A tyrosine, the only aromatic residue at the site, sat on a strand of the target, a bacterial PqqD family protein. Around it, strands, loops and a helix presented a mixture of aliphatic and polar side chains to a nanobody of 119 residues.

Target sequence: MLNTVYAKHPDMVGRRIADELILVPISREVGEIDSLYVLSDVGARIWDLIDGRPLEQVRDSIVEEFEVNEATAEEDLTVLIEQLKEIGAIRELA

Starting nanobody: EVQLVESGGGLVQPGGSLRLSCAASGFDFSKNFMSWVRQAPGKGLEWVATITPRKSDVDYVDSVKGRFTISRDNAKKSLYLQMNSLRAEDTAVYYCAKVEEISKKNGYRGQGTLVTVSS

Predicted complex (target, then binder):
Amino acid sequence: MLNTVYAKHPDMVGRRIADELILVPISREVGEIDSLYVLSDVGARIWDLIDGRPLEQVRDSIVEEFEVNEATAEEDLTVLIEQLKEIGAIRELA
Amino acid sequence: EVQLVESGGGLVQPGGSLRLSCAASGFDFSKNFMSWVRQAPGKGLEWVATITPRKSDVDYVDSVKGRFTISRDNAKKSLYLQMNSLRAEDTAVYYCAKVEEISKKNGYRGQGTLVTVSS
């Protein structure tokens, strides 16, 4: 998990509103992505950090920025990554 | 069962106005972010606007800012889109959408209502 690198699906865009983020599909293809999702402030930051860096670095940033311990950050990150994979918002690179 | 039913679409001339409505049922409307999205002929989905559960914050795609107003009435479980100064490029099927928590796999939007802006 921690050495894995993910990329955002190019047809999924984030829009900030208050402290949260709305994931919005912009697909030009019929019926591929037809749902909108909301992420918490921590989830929104994780989304921003999915830019080609290993998940280890994402976890470390969350620990520093949100004052949570490493185990909590790793658990929350793992859950969110699986959720983002399930809806097709991210894909594994390496 | 979640249901979203849009209404208020129609044919309107450029510069005109329409008010879209969305009747919601089957979920706790007052606790959910709600959005309008649209699909122009031959195009993909475009996000239009989102409103928070308590109506305190809204956001719009740049092309409609100053012309469209999203609002909600939590007591009536209804979402609205006031569209003013309509342009030909606003022609689309407009959908009301429930924004999901990331833990849920199912998205919900209605059948849509057609807005045609034409001379």

All structures and effects on binding were computed with a model, and none was measured. Each variant was compared with the parent sequence, the best design up to that point. Residues are numbered sequentially along each chain, without an antibody numbering scheme.

## Variant 1: Ser103Tyr

Ser103Tyr, in CDR3, ranked about level with the starting sequence. Serine and tyrosine alike only grazed target Gln83, so the ring apparently found little to pack against. Serine was retained.

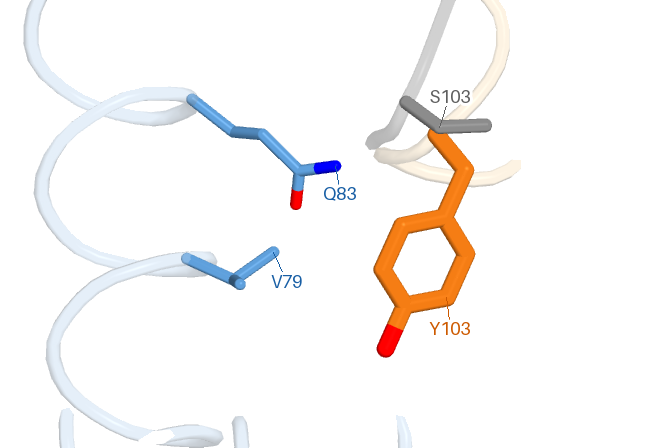
Ser103Tyr near target Val79 and Gln83, with the old side chain gray, the new one orange and target residues blue. The close-ups each come from a single predicted structure, whose polar contacts are dashed; the text counts only contacts that most of the models share.

## Variant 2: Val99Gly/Ile102Val

The CDR3 pair Val99Gly/Ile102Val was computed to be strongly unfavorable. In the parent sequence, Val99 lay against target Ile22, Leu36, Tyr37 and Val38, while Ile102 occupied a largely hydrophobic pocket formed by target Tyr37, Leu39, Leu80, Gln83, Leu84 and Ile87. The variant could not be placed reliably on the target. Both substitutions removed nonpolar surface, a plausible cause, but their effects could not be separated.

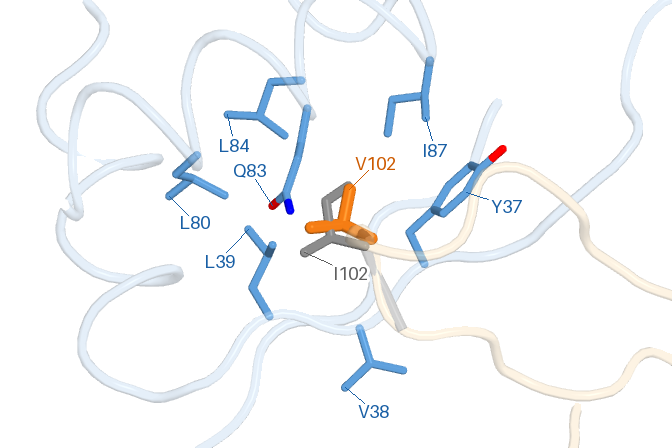
Ile102Val among target Tyr37, Leu39, Leu80, Gln83, Leu84 and Ile87.

## Variant 3: Ser35Arg/Gly107Ala

Ser35Arg/Gly107Ala, in CDR1 and CDR3, came out far behind in the prediction. Binder Ser35 had lightly touched target Leu36, and the Gly107 backbone had hydrogen-bonded to the target's own Ser35. No dependable complex emerged. A long, charged arginine may have crowded the interface, or alanine may have restricted the backbone.

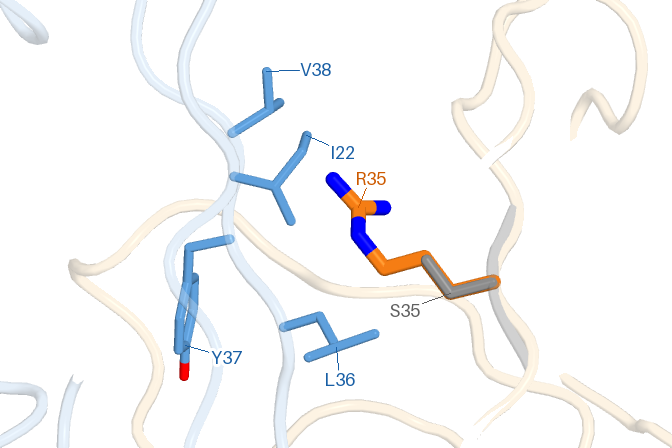
Ser35Arg laid onto the parent's pose, near target Ile22, Leu36, Tyr37 and Val38.

## Variant 4: Lys105Gly

With Lys105Gly in CDR3, the modelled interface improved. Lysine had formed a salt bridge with target Glu86, whereas glycine merely brushed target Tyr37. Elsewhere, binder Leu45 gained packing against target Pro25 and binder Trp47 a backbone hydrogen bond to it, while binder Glu100 lost its packing on Tyr37. Glycine's small size or flexibility was perhaps worth more than the ion pair, which at a protein surface often contributes little. This variant became the parent sequence.

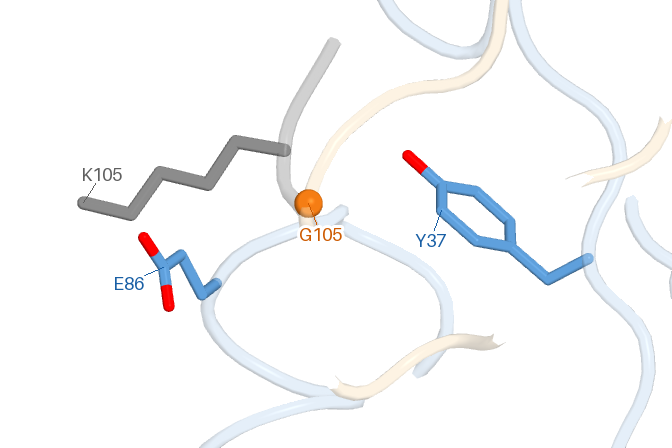
Lys105Gly with target Tyr37 and Glu86.

## Variant 5: Asp57Trp

Asp57Trp, in CDR2, was expected to reduce affinity sharply. Tryptophan met the same target residues as aspartate, Ile17 and Ala18, but binder Thr52 lost its contact with Ile17, and the backbone bond from binder Trp47 to target Pro25 disappeared. The bulky indole seemed to displace neighbors without finding new partners.

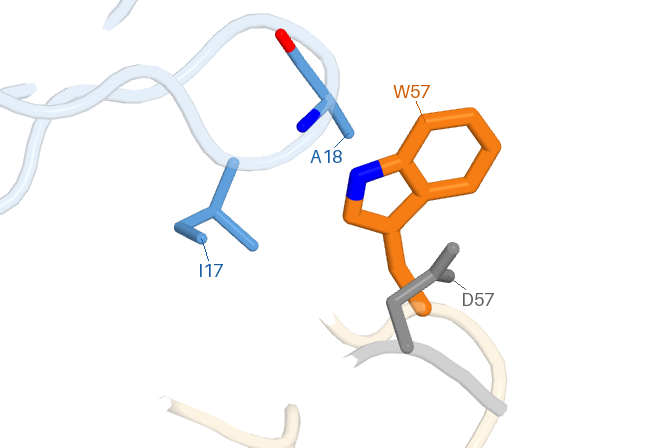
Asp57Trp beside target Ile17 and Ala18.

## Variant 6: Ser35Arg/Val99Ile

Ser35Arg/Val99Ile ranked far worse than the parent sequence. Both binder positions had adjoined target Leu36, and enlarging them may have overfilled that space, although the variant gave no trustworthy structure to inspect. Arg35 was common to this loss and that of variant 3, which cast suspicion on it without isolating it.

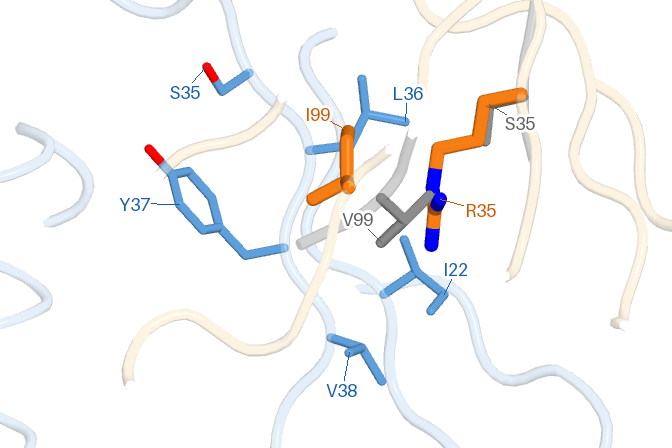
Ser35Arg/Val99Ile laid onto the parent's pose, with target Ile22 and Ser35 through Val38.

## Variant 7: Ile102Tyr

The modelled interface deteriorated with Ile102Tyr in CDR3. Tyrosine hydrogen-bonded to target Ser40 and made a backbone bond with target Val38, but gave up isoleucine's packing in the pocket between strand and helix. The new polar contacts apparently did not repay the lost hydrophobic burial.

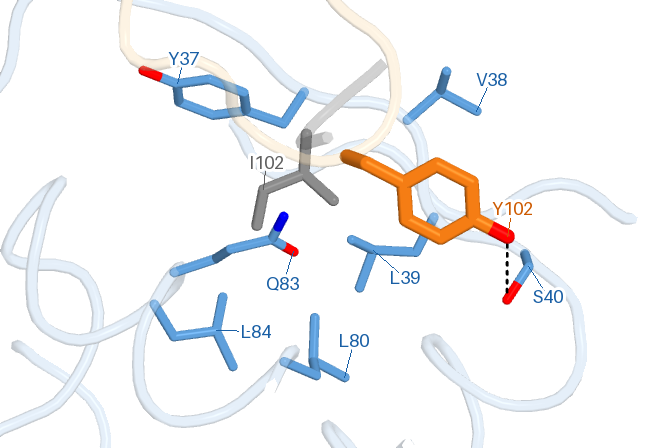
Ile102Tyr with target Tyr37 through Ser40, Leu80, Gln83 and Leu84.

## Variant 8: Gly105Phe/Asn106Pro

The prediction put Gly105Phe/Asn106Pro, in CDR3, far behind. The original residues had made only glancing contact, both with target Tyr37 and Asn106 also with target Ser35, and the variant's placement was uncertain. Either a large ring or a constrained proline could have altered the loop's shape.

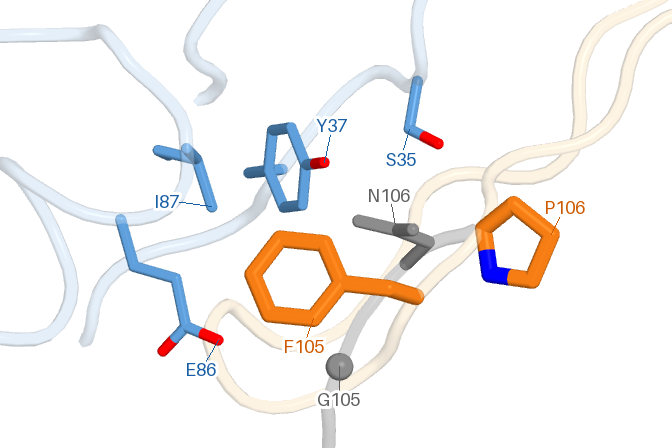
Gly105Phe/Asn106Pro near target Ser35, Tyr37, Glu86 and Ile87.

## Variant 9: Phe33Ile/Asn106Pro

Phe33Ile/Asn106Pro, in CDR1 and CDR3, was computed to be favorable. Ile33 kept phenylalanine's contacts with target Glu20 and Ile22 and exchanged target Ile17 for Val38, while Pro106 remained as peripheral as asparagine. Binder Ile102 gained a backbone bond to Val38 but lost touch with target Ile87, and backbone bonds to target Ser27 and Leu36 lapsed.

A better fit at position 33 or a stiffer loop could have accounted for the gain, and both substitutions were carried forward. Proline's acceptance here suggested that Phe105 had been the liability in variant 8.

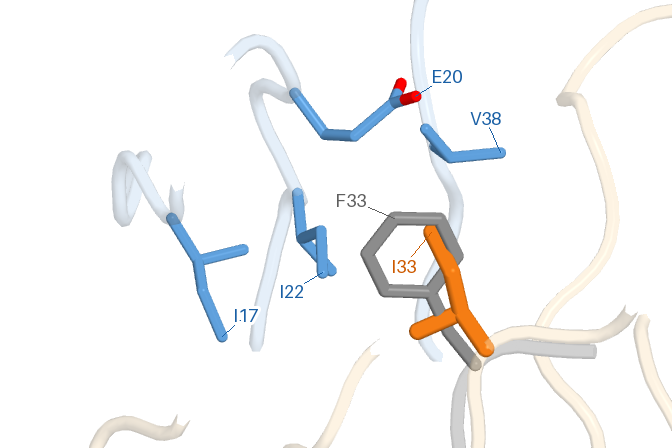
Phe33Ile among target Ile17, Glu20, Ile22 and Val38.

## Variant 10: Asp59Asn

Asp59Asn, in CDR2, ranked worse. In the parent sequence, aspartate formed a salt bridge with target Arg15; the neutral amide instead bonded to the backbone of target Arg16 and rested on target Ile17. The backbone of binder Tyr60 also lost its hydrogen bond to Arg15. Since the two side chains are nearly equal in size, the missing charge was the likely cause.

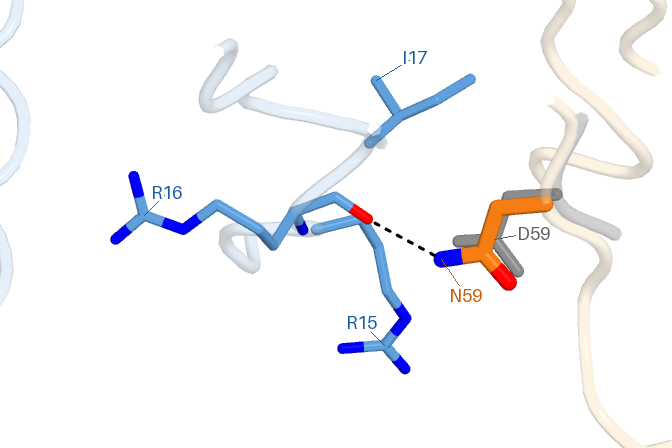
Asp59Asn beside target Arg15, Arg16 and Ile17.

## Variant 11: Ile102Val/Ser103Gly

Lower affinity was predicted for Ile102Val/Ser103Gly in CDR3. Valine held on to target Tyr37, Leu39 and Gln83 but no longer reached Leu80 and Leu84 on the target helix. Position 103 stayed marginal, so an underfilled pocket was the simplest reading, although added flexibility from glycine could not be excluded.

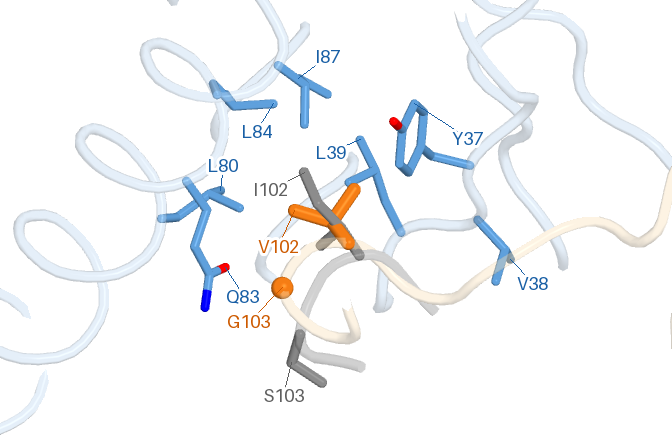
Ile102Val/Ser103Gly with target Tyr37, Leu39, Leu80, Gln83 and Leu84.

## Variant 12: Asp59Met/Glu100Leu

Under Asp59Met/Glu100Leu, in CDR2 and CDR3, the modelled interface deteriorated greatly. Methionine lay along target Arg15, Arg16 and Ile17, but Arg15 lost both its salt bridge and its bond to binder Tyr60. Leu100 added packing on target Tyr37 and a backbone bond to target Leu36. The result fitted a need for negative charge at position 59, though leucine may have shared the blame.

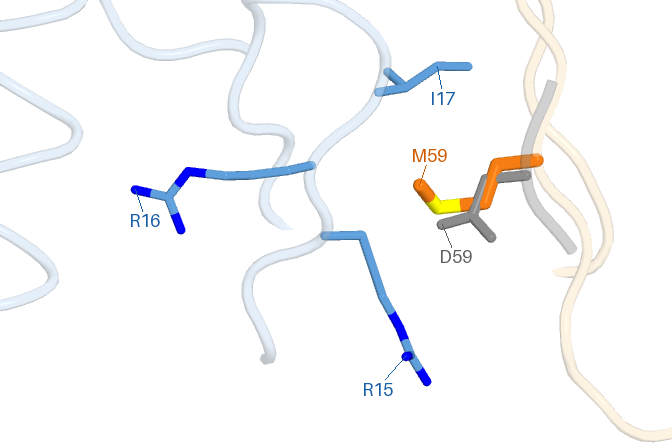
Asp59Met with target Arg15, Arg16 and Ile17.

## Variant 13: Thr50Glu

Thr50Glu, in CDR2, was computed to be highly unfavorable. Threonine had sat against target Ile22, and with glutamate no convincing binding mode was found. Burying a longer, charged side chain beside an aliphatic patch would probably carry a heavy desolvation cost.

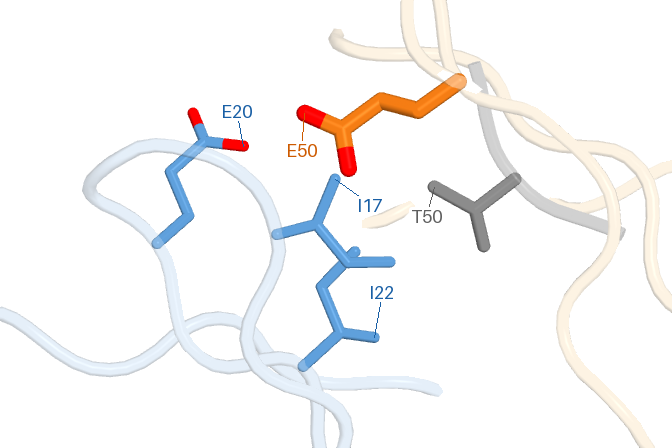
Thr50Glu near target Ile17, Glu20 and Ile22.

## Variant 14: Glu101Leu

Glu101Leu, in CDR3, left the prediction essentially unchanged. Both side chains leaned on target Val38, suggesting that this contact did not depend on charge. The parent sequence kept glutamate.

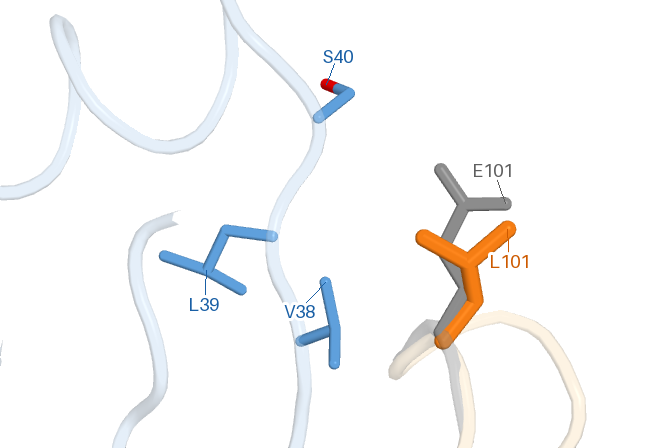
Glu101Leu beside target Val38, Leu39 and Ser40.

## Variant 15: Ile33Leu/Gly105Glu

Ile33Leu/Gly105Glu, in CDR1 and CDR3, came out behind in the prediction. Isoleucine had packed against target Glu20, Ile22 and Val38, whereas its differently branched isomer only skimmed target Ile17 and Ile22. Glu105 found no lasting partner, and binder Gly107 lost its bond to target Ser35. Looser packing, a disturbed loop or both may have been responsible.

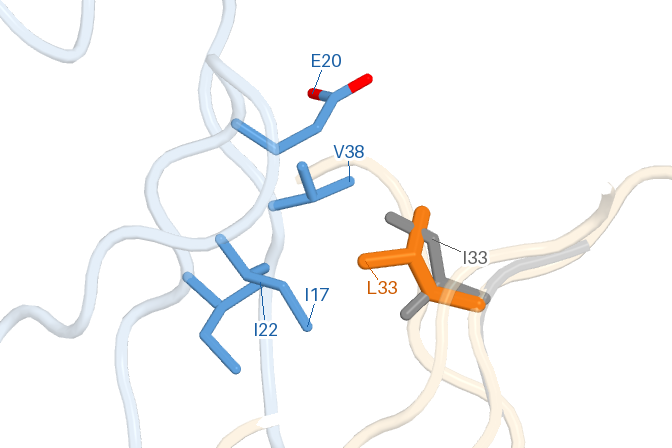
Ile33Leu among target Ile17, Glu20, Ile22 and Val38.

## Variant 16: Thr52Leu

Thr52Leu, in CDR2, was expected to enhance affinity. Leucine preserved the contact with target Ile17 and extended to target Glu20. Binder Trp47 and Asp59 gained packing on target Pro25 and Ile17, respectively, while binder Asp57 left Ile17 and binder Gly107 lost its bond to target Ser35. The larger nonpolar side chain probably covered this patch more fully, and it entered the parent sequence.

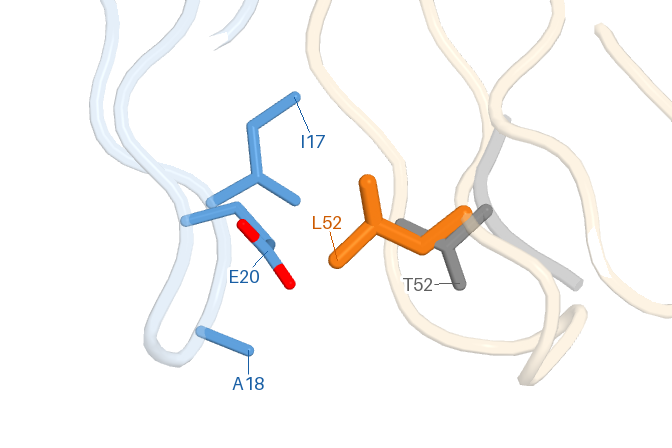
Thr52Leu with target Ile17, Ala18 and Glu20.

## Variant 17: Glu101Gly

Glu101Gly, in CDR3, was computed to be roughly neutral. Most of the contact with target Val38 vanished with the side chain, implying, together with variant 14, that this side chain contributed little. The substitution was not adopted.

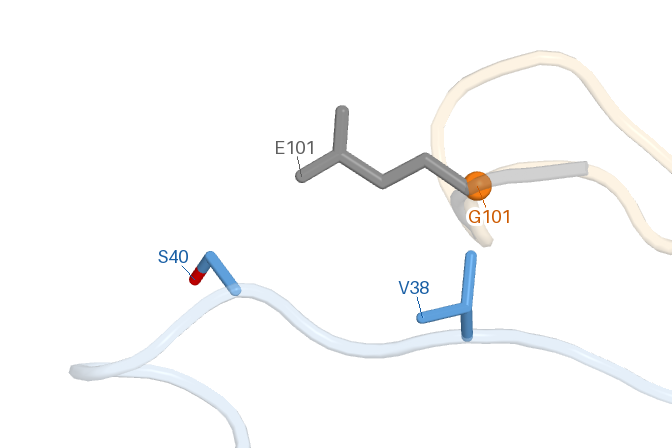
Glu101Gly near target Val38 and Ser40.

## The resulting design

Variant 16 was the best overall. It carried Phe33Ile/Thr52Leu/Lys105Gly/Asn106Pro, ranked far better than the start and had a confidently predicted interface.

Final nanobody: EVQLVESGGGLVQPGGSLRLSCAASGFDFSKNIMSWVRQAPGKGLEWVATILPRKSDVDYVDSVKGRFTISRDNAKKSLYLQMNSLRAEDTAVYYCAKVEEISKGPGYRGQGTLVTVSS

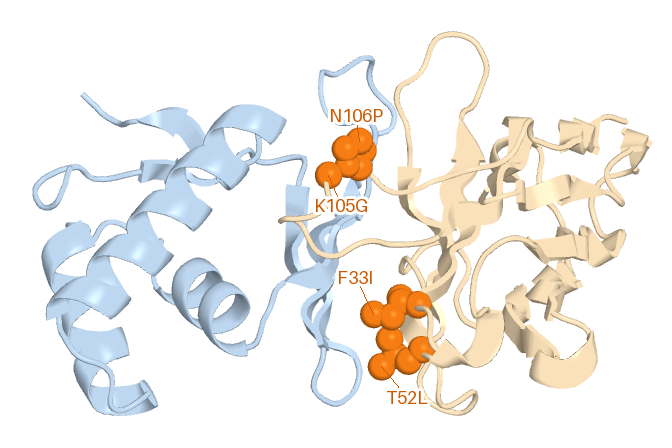
The whole final complex, with the target pale blue, the binder pale orange and side chains that differ from the start as orange spheres.

## What the predictions favored

The predictions favored closely fitted aliphatic side chains on the binder. Isoleucine at 102 reached from target Tyr37 and Leu39 to the helix, valine at 99 covered target Leu36 through Val38, and isoleucine at 33 and leucine at 52 shared the patch of target Ile17, Glu20 and Ile22. Backbone bonds from binder positions 100 and 102 to target Val38, and framework contacts from Leu45 and Trp47 around target Pro25, accompanied this packing. The clearest preference for charge was aspartate at 59, opposite target Arg15. Glycine was preferred at 105 and proline accepted at 106, while position 101 tolerated leucine or glycine and position 103 tyrosine.

The predictions argued against tryptophan at 57, tyrosine at 102, glutamate at 50 and a neutral residue at 59. On the weaker evidence of paired substitutions, they also disfavored arginine at 35, leucine at 33, phenylalanine or glutamate at 105, a resized side chain at 99 and a shorter one at 102.